Reshaping a helical minibinder against CHCHD7

The starting design is a 78-residue minibinder with an acidic opening loop and three helices, the first two lying against its target, coiled-coil-helix-coiled-coil-helix domain-containing protein 7 (CHCHD7). All structures and binding outcomes here come from computation, not measurement.

Target sequence: MRCETHAANLIRLYVMFPSKKTTRMPMVTRRLRDPDINPCLSESDASTRCMDENNYDRESCSTYFLKYKNCRKFWNSIMIQRRQNGVKPSMPTAAERDEILGAMGKMPY

Starting binder: QDDDDDESDFKNIIVIEIIDAIQTVLSLRRHNHHHHHSHIRRIIEFYIFMLEDLLEELKEIDEELYREFRRIIDELRQ

Predicted structure:
Amino acid sequence: MRCETHAANLIRLYVMFPSKKTTRMPMVTRRLRDPDINPCLSESDASTRCMDENNYDRESCSTYFLKYKNCRKFWNSIMIQRRQNGVKPSMPTAAERDEILGAMGKMPY
Amino acid sequence: QDDDDDESDFKNIIVIEIIDAIQTVLSLRRHNHHHHHSHIRRIIEFYIFMLEDLLEELKEIDEELYREFRRIIDELRQ
């Protein structure tokens, strides 16, 4: 019950745009750019860059979308595994992710 | 609280991406008011495509929140 109430309040707060011309920094944008929160920041940026360079033709960038999607699936699976094993934090930090990927020897996405 | 840590982290990542994309679409529509720029419409279509993908992941985690965002995204398509 508390989780859904908190999430609903968060949605309402951010979906109640537009505020008038406010200098208030969007908290959502800051959290999106934090590499410890968003494990797929590079892949998201690469997808956007590809679209900007290709006049927003989705088919030209399909490989980037697939890579971004697979990145999310991979880290979600790692997070679930860590939670099941009692490891904290469940979502690995940027440093921990570098170690996991280095141990694999090949990119899983 | 222990479950909240794992579910909250993953759900927050997806929700933040969805909210950012919704805000981007709303901003683009405001700037495109009374203009029929095909380039801006292509950008909006891309964000809606991305939203659909994120929404499918959210459905697996929180179906009630999925329904709230689905309603919003369906309005964006108009």

On the binder's first helix, Phe10 rests on the target's Asn76 and Met79, and Ile16 on its Val28, Arg31 and Leu32. On the second, Phe46 and Phe49 flank target Phe65, while Asp53 and Glu57 pair with target Arg72. Each candidate makes a few swaps in the reference, meaning the best binder so far.

We begin with Asp6 to Asn, Lys11 to Met and Glu64 to Tyr. Only Asp6 touches the target, at Arg83 and Ser90. This variant is predicted to bind about as well, and the reference stays. Asn6 gives up the salt bridge to target Arg83 but hydrogen bonds to the backbone of target Ser90 and Met91, perhaps an even trade. The other two still make no steady contact.

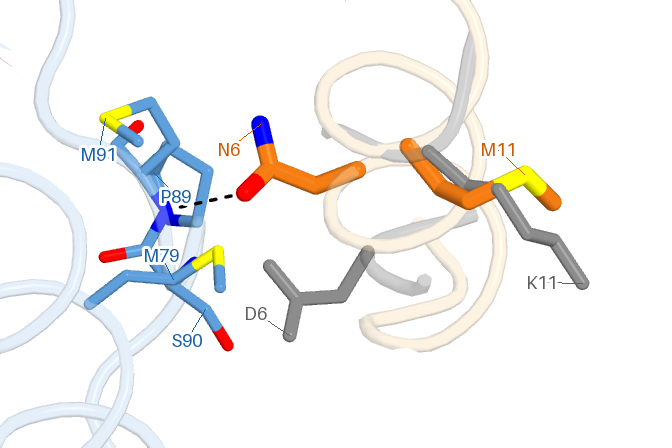
Asp6 to Asn and Lys11 to Met near target Ser90 and Met91, with old side chains gray, new ones orange and target residues blue. These views use one predicted model apiece and draw its polar contacts as dashes; the text follows the consensus of the predictions, so the two can differ.

Next come Ile16 to Val and Phe46 to Trp. Ile16 lies on target Val28, Arg31 and Leu32, and Phe46 on target Met51, Tyr56 and Phe65. In the model, the candidate performs like the reference and is not adopted. The pose shifts, with Trp46 also reaching target Thr48 and Arg58 while Val16 keeps only Leu32. The larger ring may offset the smaller side chain's losses.

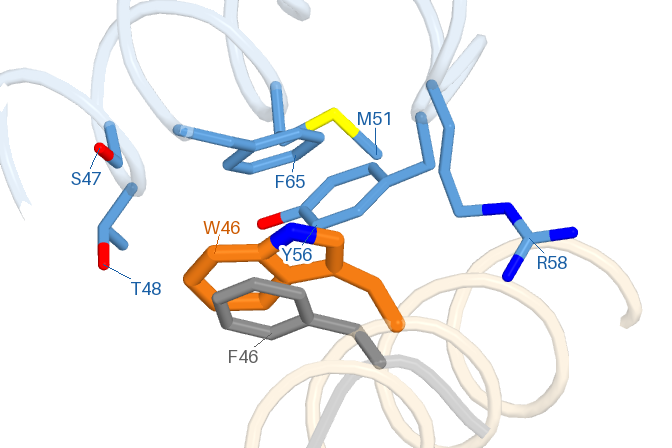
Phe46 to Trp among target Thr48, Met51, Tyr56, Arg58 and Phe65.

Another candidate combines Asp3 to Trp, Phe49 to Gln and Asp53 to Trp. Asp3 is free, Phe49 lies against target Arg58 and Phe65, and Asp53 pairs with target Lys69 and Arg72. With these swaps, the binder is expected to bind far less strongly. The model cannot place it reliably, so there are no new contacts to read. Removing an aromatic contact and a charge pairing together is a plausible cause.

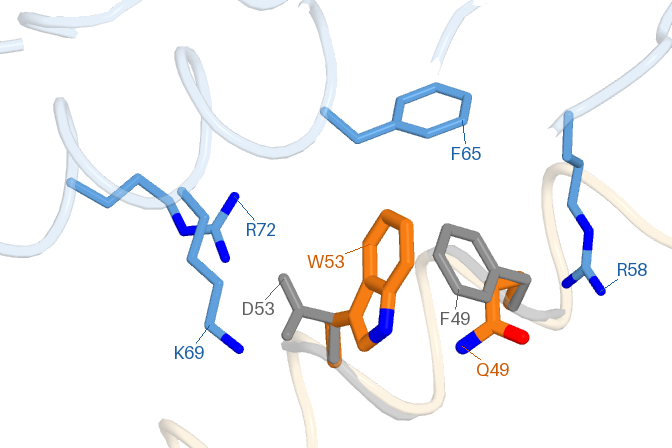
Asp53 to Trp and Phe49 to Gln, laid onto the earlier pose by target Arg58, Phe65, Lys69 and Arg72.

Now take Asp9 to Glu, Phe10 to Leu and Lys11 to Arg. Asp9 grazes target Met79, Phe10 covers target Asn76 and Met79, and Lys11 has no partner. Predicted affinity falls below the reference. In a shifted pose, Leu10 holds only Met79, and the other two make no steady contact. Leucine may lack the broad, flat face this surface suits.

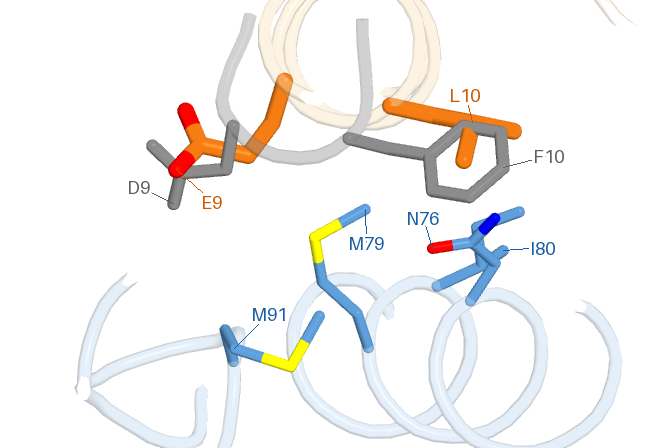
Phe10 to Leu and Asp9 to Glu near target Asn76 and Met79.

Ile13 to Leu and Glu57 to Asp alter residues touching target Ile37 and Arg72, respectively. The variant is predicted to bind far better and becomes the reference. Both partners are kept, and new contacts appear elsewhere: binder His39 on target Tyr56, and binder Ile72 and Leu76 on target Leu10 and Cys3. These modest shape changes may let the whole bundle settle closer, though neither can be credited alone.

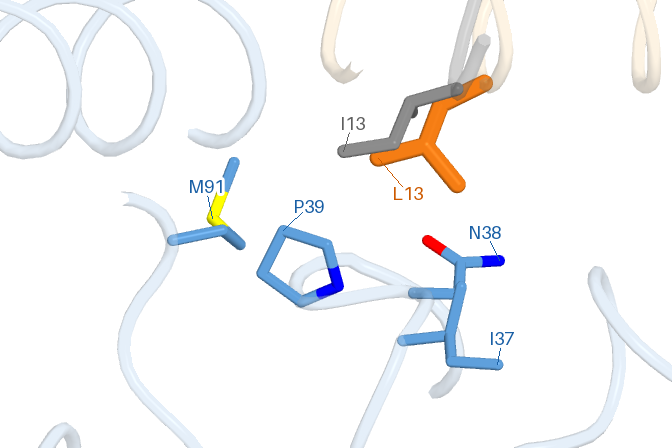
Ile13 to Leu beside target Ile37, Asn38 and Pro39.

The following pair is Asn12 to Leu and Phe46 to Ser. Asn12 has no steady partner, while Phe46 sits among target Met51, Tyr56 and Phe65. The candidate falls far short of the reference in the model. The pose moves, Ser46 only skims Met51 and Tyr56, and Leu12 brushes target Val28. Since tryptophan was tolerated at 46, the likely problem is a hydrophobic site left unfilled.

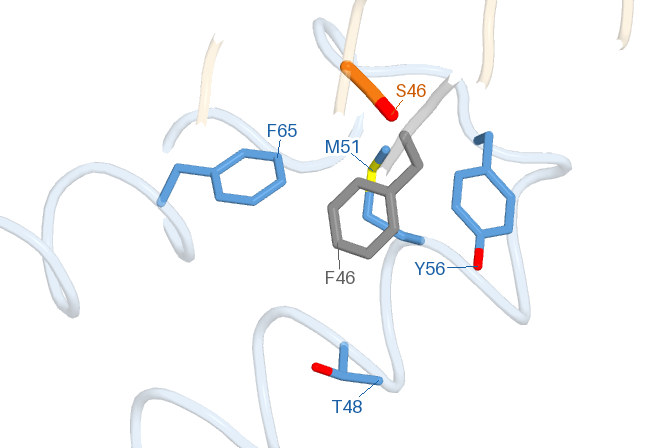
Phe46 to Ser facing target Met51, Tyr56 and Phe65.

Asp6 to Ile comes with Ile72 to Thr. Here Asp6 touches target Met79, Arg83 and Ser90, and binder Ile72 touches target His6, Ala7 and Leu10. So altered, the binder is expected to bind less strongly. Ile6 lies on target Met79, Ile80 and Arg83 without the salt bridge, and Thr72 lets go altogether. Binder Leu76 also leaves target Cys3, suggesting that a small polar residue loosens the third helix.

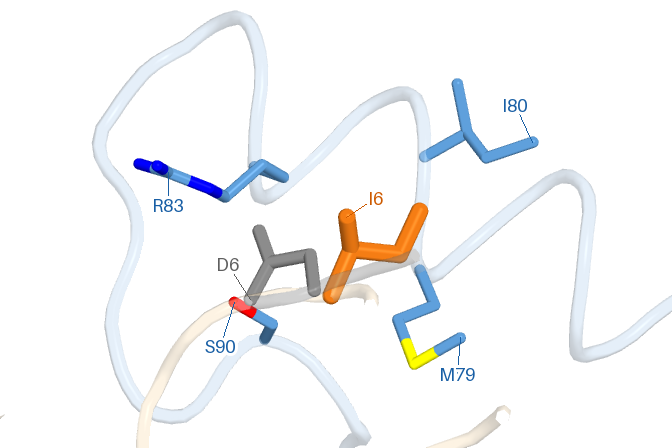
Asp6 to Ile near target Met79, Ile80 and Arg83.

Consider Glu7 to Ile and Arg42 to Ala. Glu7 grazes target Met79, and Arg42 hydrogen bonds to the backbone of target Asn55. Computed affinity drops. Ile7 just brushes target Arg83, and Ala42 target Tyr56, which binder His39 now leaves. Alanine cannot donate a side-chain hydrogen bond, so a tether to this target loop is probably what is missing.

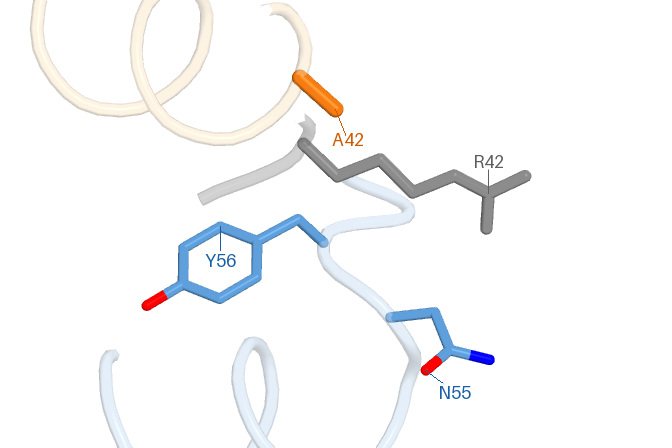
Arg42 to Ala beside target Asn55 and Tyr56.

Ser8 to Tyr, Asp9 to Thr and Leu55 to Ala change residues with little target contact, Asp9 alone brushing Met79. This variant is predicted to bind better, and all three swaps carry forward. Tyr8 lands on target Ile37, Thr9 grazes target Arg83, and Ala55 stays clear. Binder Leu54 gains target Tyr68, while binder Asp6 leaves target Arg83. The new ring covering a hydrophobic side chain is an appealing explanation, but it is not tested alone.

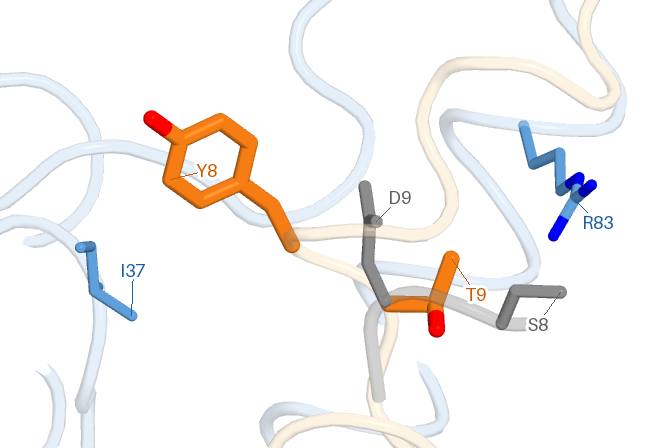
Ser8 to Tyr and Asp9 to Thr near target Ile37 and Arg83.

In the new reference, Asp3 to Ala and Asp6 to Ser replace loop residues with no steady partner. The model has this candidate underperforming. Ala3 stays free, yet Ser6 hydrogen bonds to the backbone of target Ser90 and Met91, and binder Asp4 also engages Ser90. These gains do not explain the result, though losing negative charge near a basic target might.

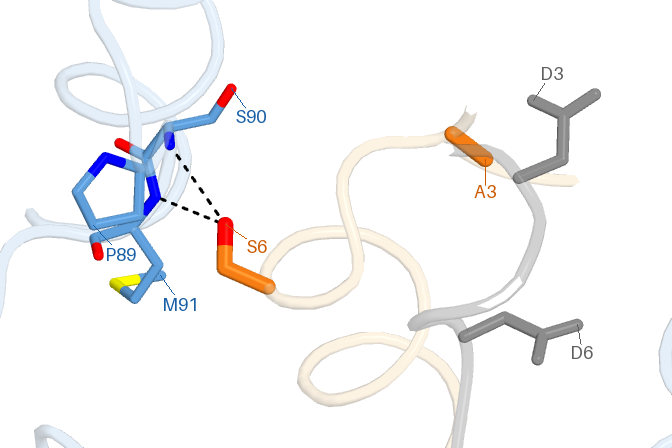
Asp6 to Ser and Asp3 to Ala near target Pro89, Ser90 and Met91.

Phe10 to Tyr and Phe49 to Tyr each add a hydroxyl. Phe10 now touches target Arg72, Asn76, Met79 and Met91, and Phe49 still meets target Arg58 and Phe65. With both swaps, predicted binding is far weaker. The pose shifts and Tyr10 trades Arg72 for target Pro39, while Tyr49 keeps its partners. One or both sites may have no room for a polar tip.

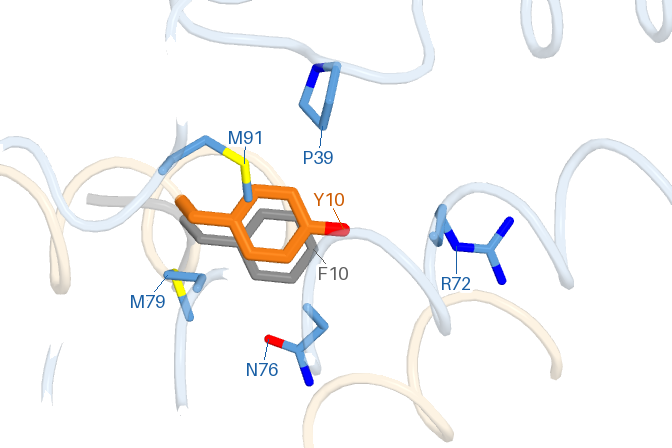
Phe10 to Tyr among target Pro39, Arg72, Asn76, Met79 and Met91.

Next are Arg42 to Ile, Phe49 to Glu and Ile72 to Val, whose original residues contact target Asn55, Arg58 and Phe65, and His6 and Leu10, respectively. Modelled affinity falls steeply. Val72 keeps its partners in a shifted pose, but Ile42 loses the hydrogen bonds. Glu49 forms a salt bridge with target Arg58 and abandons Phe65, as does binder Met50. An exposed charge pair seems a poor substitute for that packing.

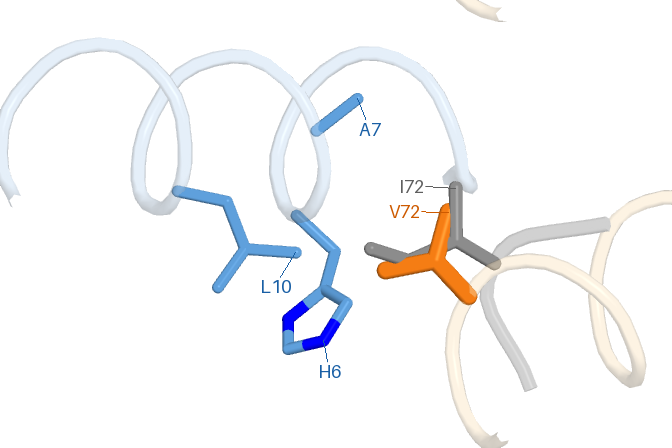
Ile72 to Val beside target His6, Ala7 and Leu10.

Phe10 to Gln joins Ile43 to Phe and Arg71 to Asn. Phe10 spans its site around target Met79, Ile43 rests on target Tyr56, and Arg71 grazes target His6. The variant is predicted to bind far worse. Gln10 keeps target Asn76 and Met79 but loses Arg72 and Met91, Phe43 stays on Tyr56, and Asn71 is free. The missing ring at 10 is the likeliest cause.

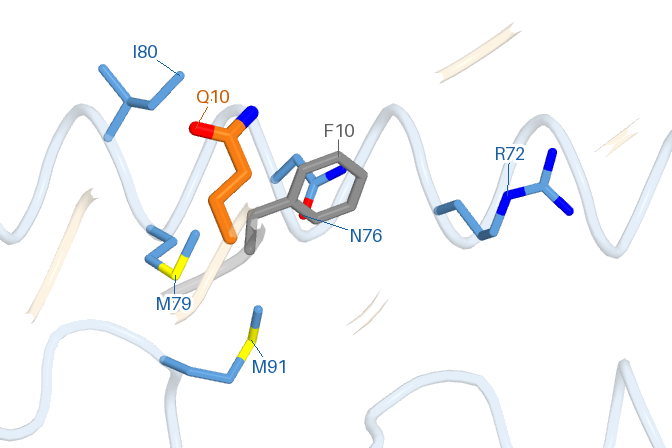
Phe10 to Gln near target Arg72, Asn76, Met79 and Met91.

Then come Leu13 to Lys and Leu54 to Trp. Leu13 touches target Ile37 and Asn38, and Leu54 target Tyr68 and Arg72. The candidate matches the reference in the model and is not kept. Lys13 lies along target Leu32 and Asn38, and Trp54 hydrogen bonds to Tyr68 while staying on Arg72. Lysine's long carbon chain may stand in for leucine, or the swaps may offset each other.

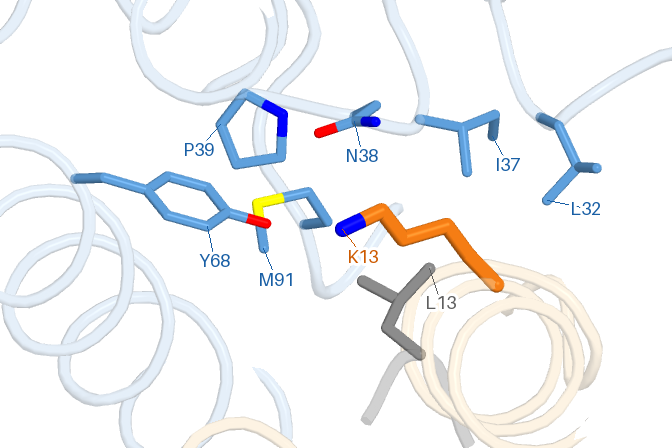
Leu13 to Lys among target Leu32, Ile37 and Asn38.

Asp4 to Glu and Leu76 to Lys affect residues that only graze the target, at Lys20 and Cys3. Carrying them, the binder is expected to bind less strongly. Neither new residue makes steady contact, the pose shifts, and binder Gln23, Leu26 and Leu54 lose target Ile11, Glu4 and Tyr68. The effect looks indirect, perhaps through how the helices pack together.

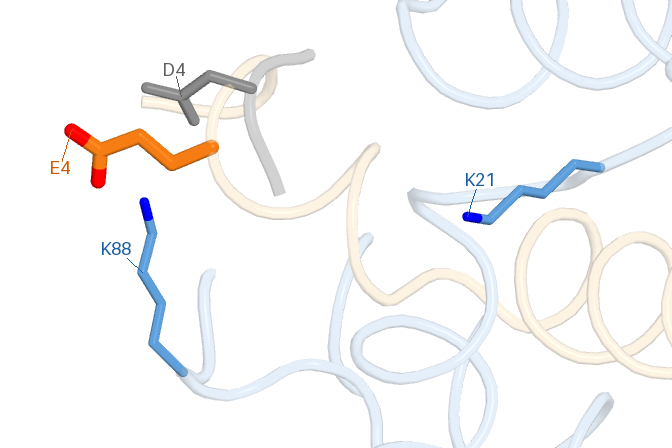
Asp4 to Glu near target Lys21 and Lys88.

Now consider Asp3 to Ser, Leu26 to Ile and Asp57 to Thr. Asp3 is free, Leu26 touches target Glu4, and Asp57 pairs with target Lys69 and Arg72. Predicted affinity declines. The pose moves, Ser3 skims target Lys88 and Ser90, and Ile26 loses contact. Thr57 hydrogen bonds to Arg72, but a neutral hydroxyl probably cannot replace a carboxylate beside these positive charges.

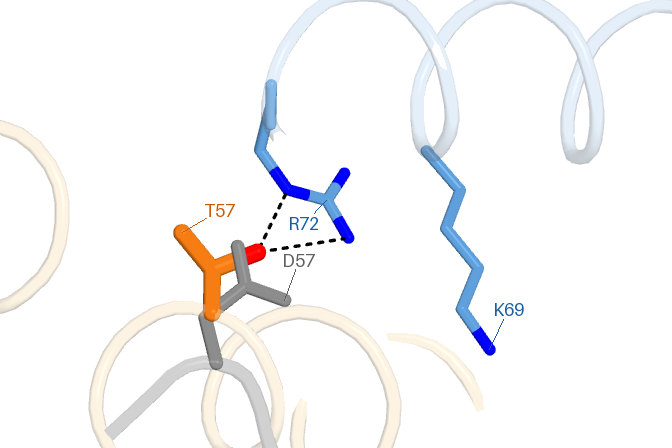
Asp57 to Thr facing target Lys69 and Arg72.

Phe10 to His is paired with Met50 to Glu. Phe10 covers its usual site, and Met50 lies on target Phe65 and Tyr68. This variant is computed to bind far worse. His10 hydrogen bonds to target Asn76 and keeps Met79, but loses Arg72 and Met91, while Glu50 hardly reaches the aromatic rings. Both swaps put polar groups on surfaces that appear to favor hydrophobic ones.

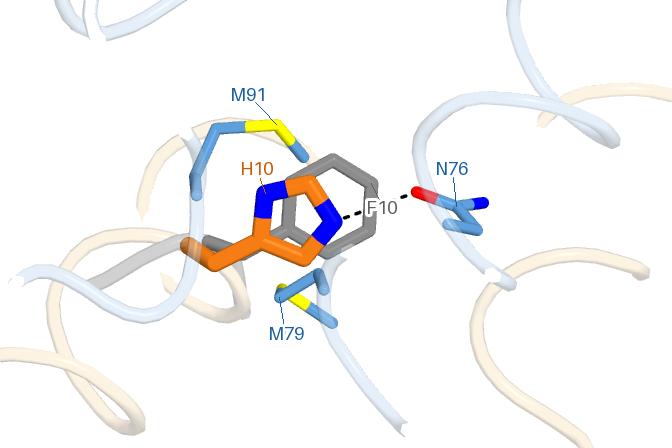
Phe10 to His near target Asn76, Met79 and Met91.

Another set is Leu13 to His, Asp53 to Phe and Asp57 to Ser. Leu13 touches target Ile37 and Asn38, and both aspartates pair with target Lys69 and Arg72. The model puts this candidate far behind the reference. In a shifted pose, His13 hydrogen bonds to the Ile37 backbone, but Phe53 and Ser57 only brush the target. Leaving the basic patch without its acidic partners probably accounts for much of the loss.

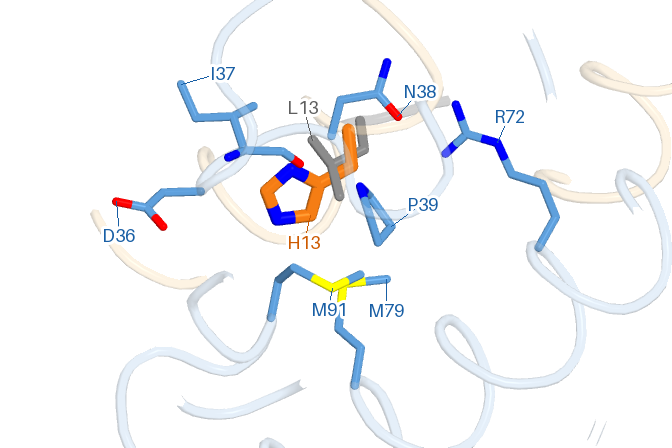
Leu13 to His beside target Ile37, Asn38 and Pro39.

Take Glu17 to Leu with Ile43 to Met. Glu17 rests on target Leu32 and hydrogen bonds to target Asn38 and Tyr68, while Ile43 lies on target Tyr56. With these swaps, the binder is predicted to bind more strongly and becomes the reference. Leu17 keeps Leu32 without the hydrogen bonds, Met43 keeps Tyr56, and a few contacts elsewhere lapse. The contacts alone do not explain the gain, but burying leucine may cost less than burying a charge.

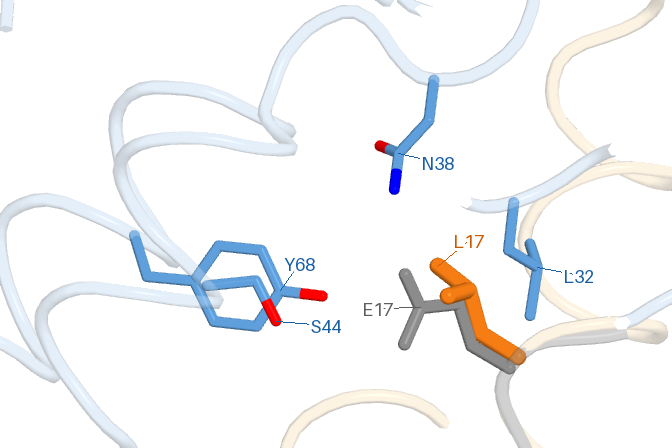
Glu17 to Leu among target Leu32, Asn38 and Tyr68.

That design is the best overall, with a confidently modelled interface and predicted binding far better than the start. It carries Tyr8, Thr9, Leu13, Leu17, Met43, Ala55 and Asp57.

Final binder: QDDDDDEYTFKNLIVILIIDAIQTVLSLRRHNHHHHHSHIRRMIEFYIFMLEDLAEDLKEIDEELYREFRRIIDELRQ

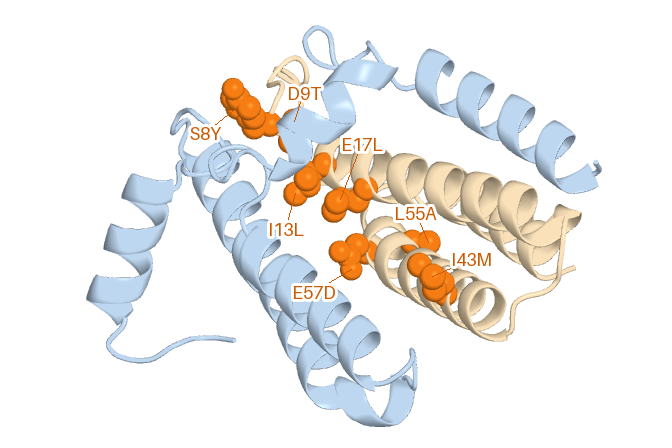
The final complex, with the target pale blue, the binder pale orange and side chains that differ from the start as orange spheres.

The predictions favor hydrophobic anchors supported by well-placed charges, with the caution that swaps were always tested in groups. The binder's Phe10 suits the surface around target Asn76 and Met79, and every candidate replacing it fares worse. Binder position 46 favors a large aromatic against target Met51, Tyr56 and Phe65, with Phe49 and Met50 extending the cover to target Arg58 and Tyr68. Acids at binder positions 53 and 57 complement target Lys69 and Arg72, and binder Arg42 holds target Asn55.

Around that core, the favored binder puts Tyr8 on target Ile37, Leu13 by target Asn38, Leu17 on target Leu32, Met43 on target Tyr56 and Ile72 on target Leu10. The predictions argue against shrinking the aromatic anchors or making them polar, even by a hydroxyl, against neutralizing the acids that face the basic patch, and against assuming that a new hydrogen bond or salt bridge will repay lost packing.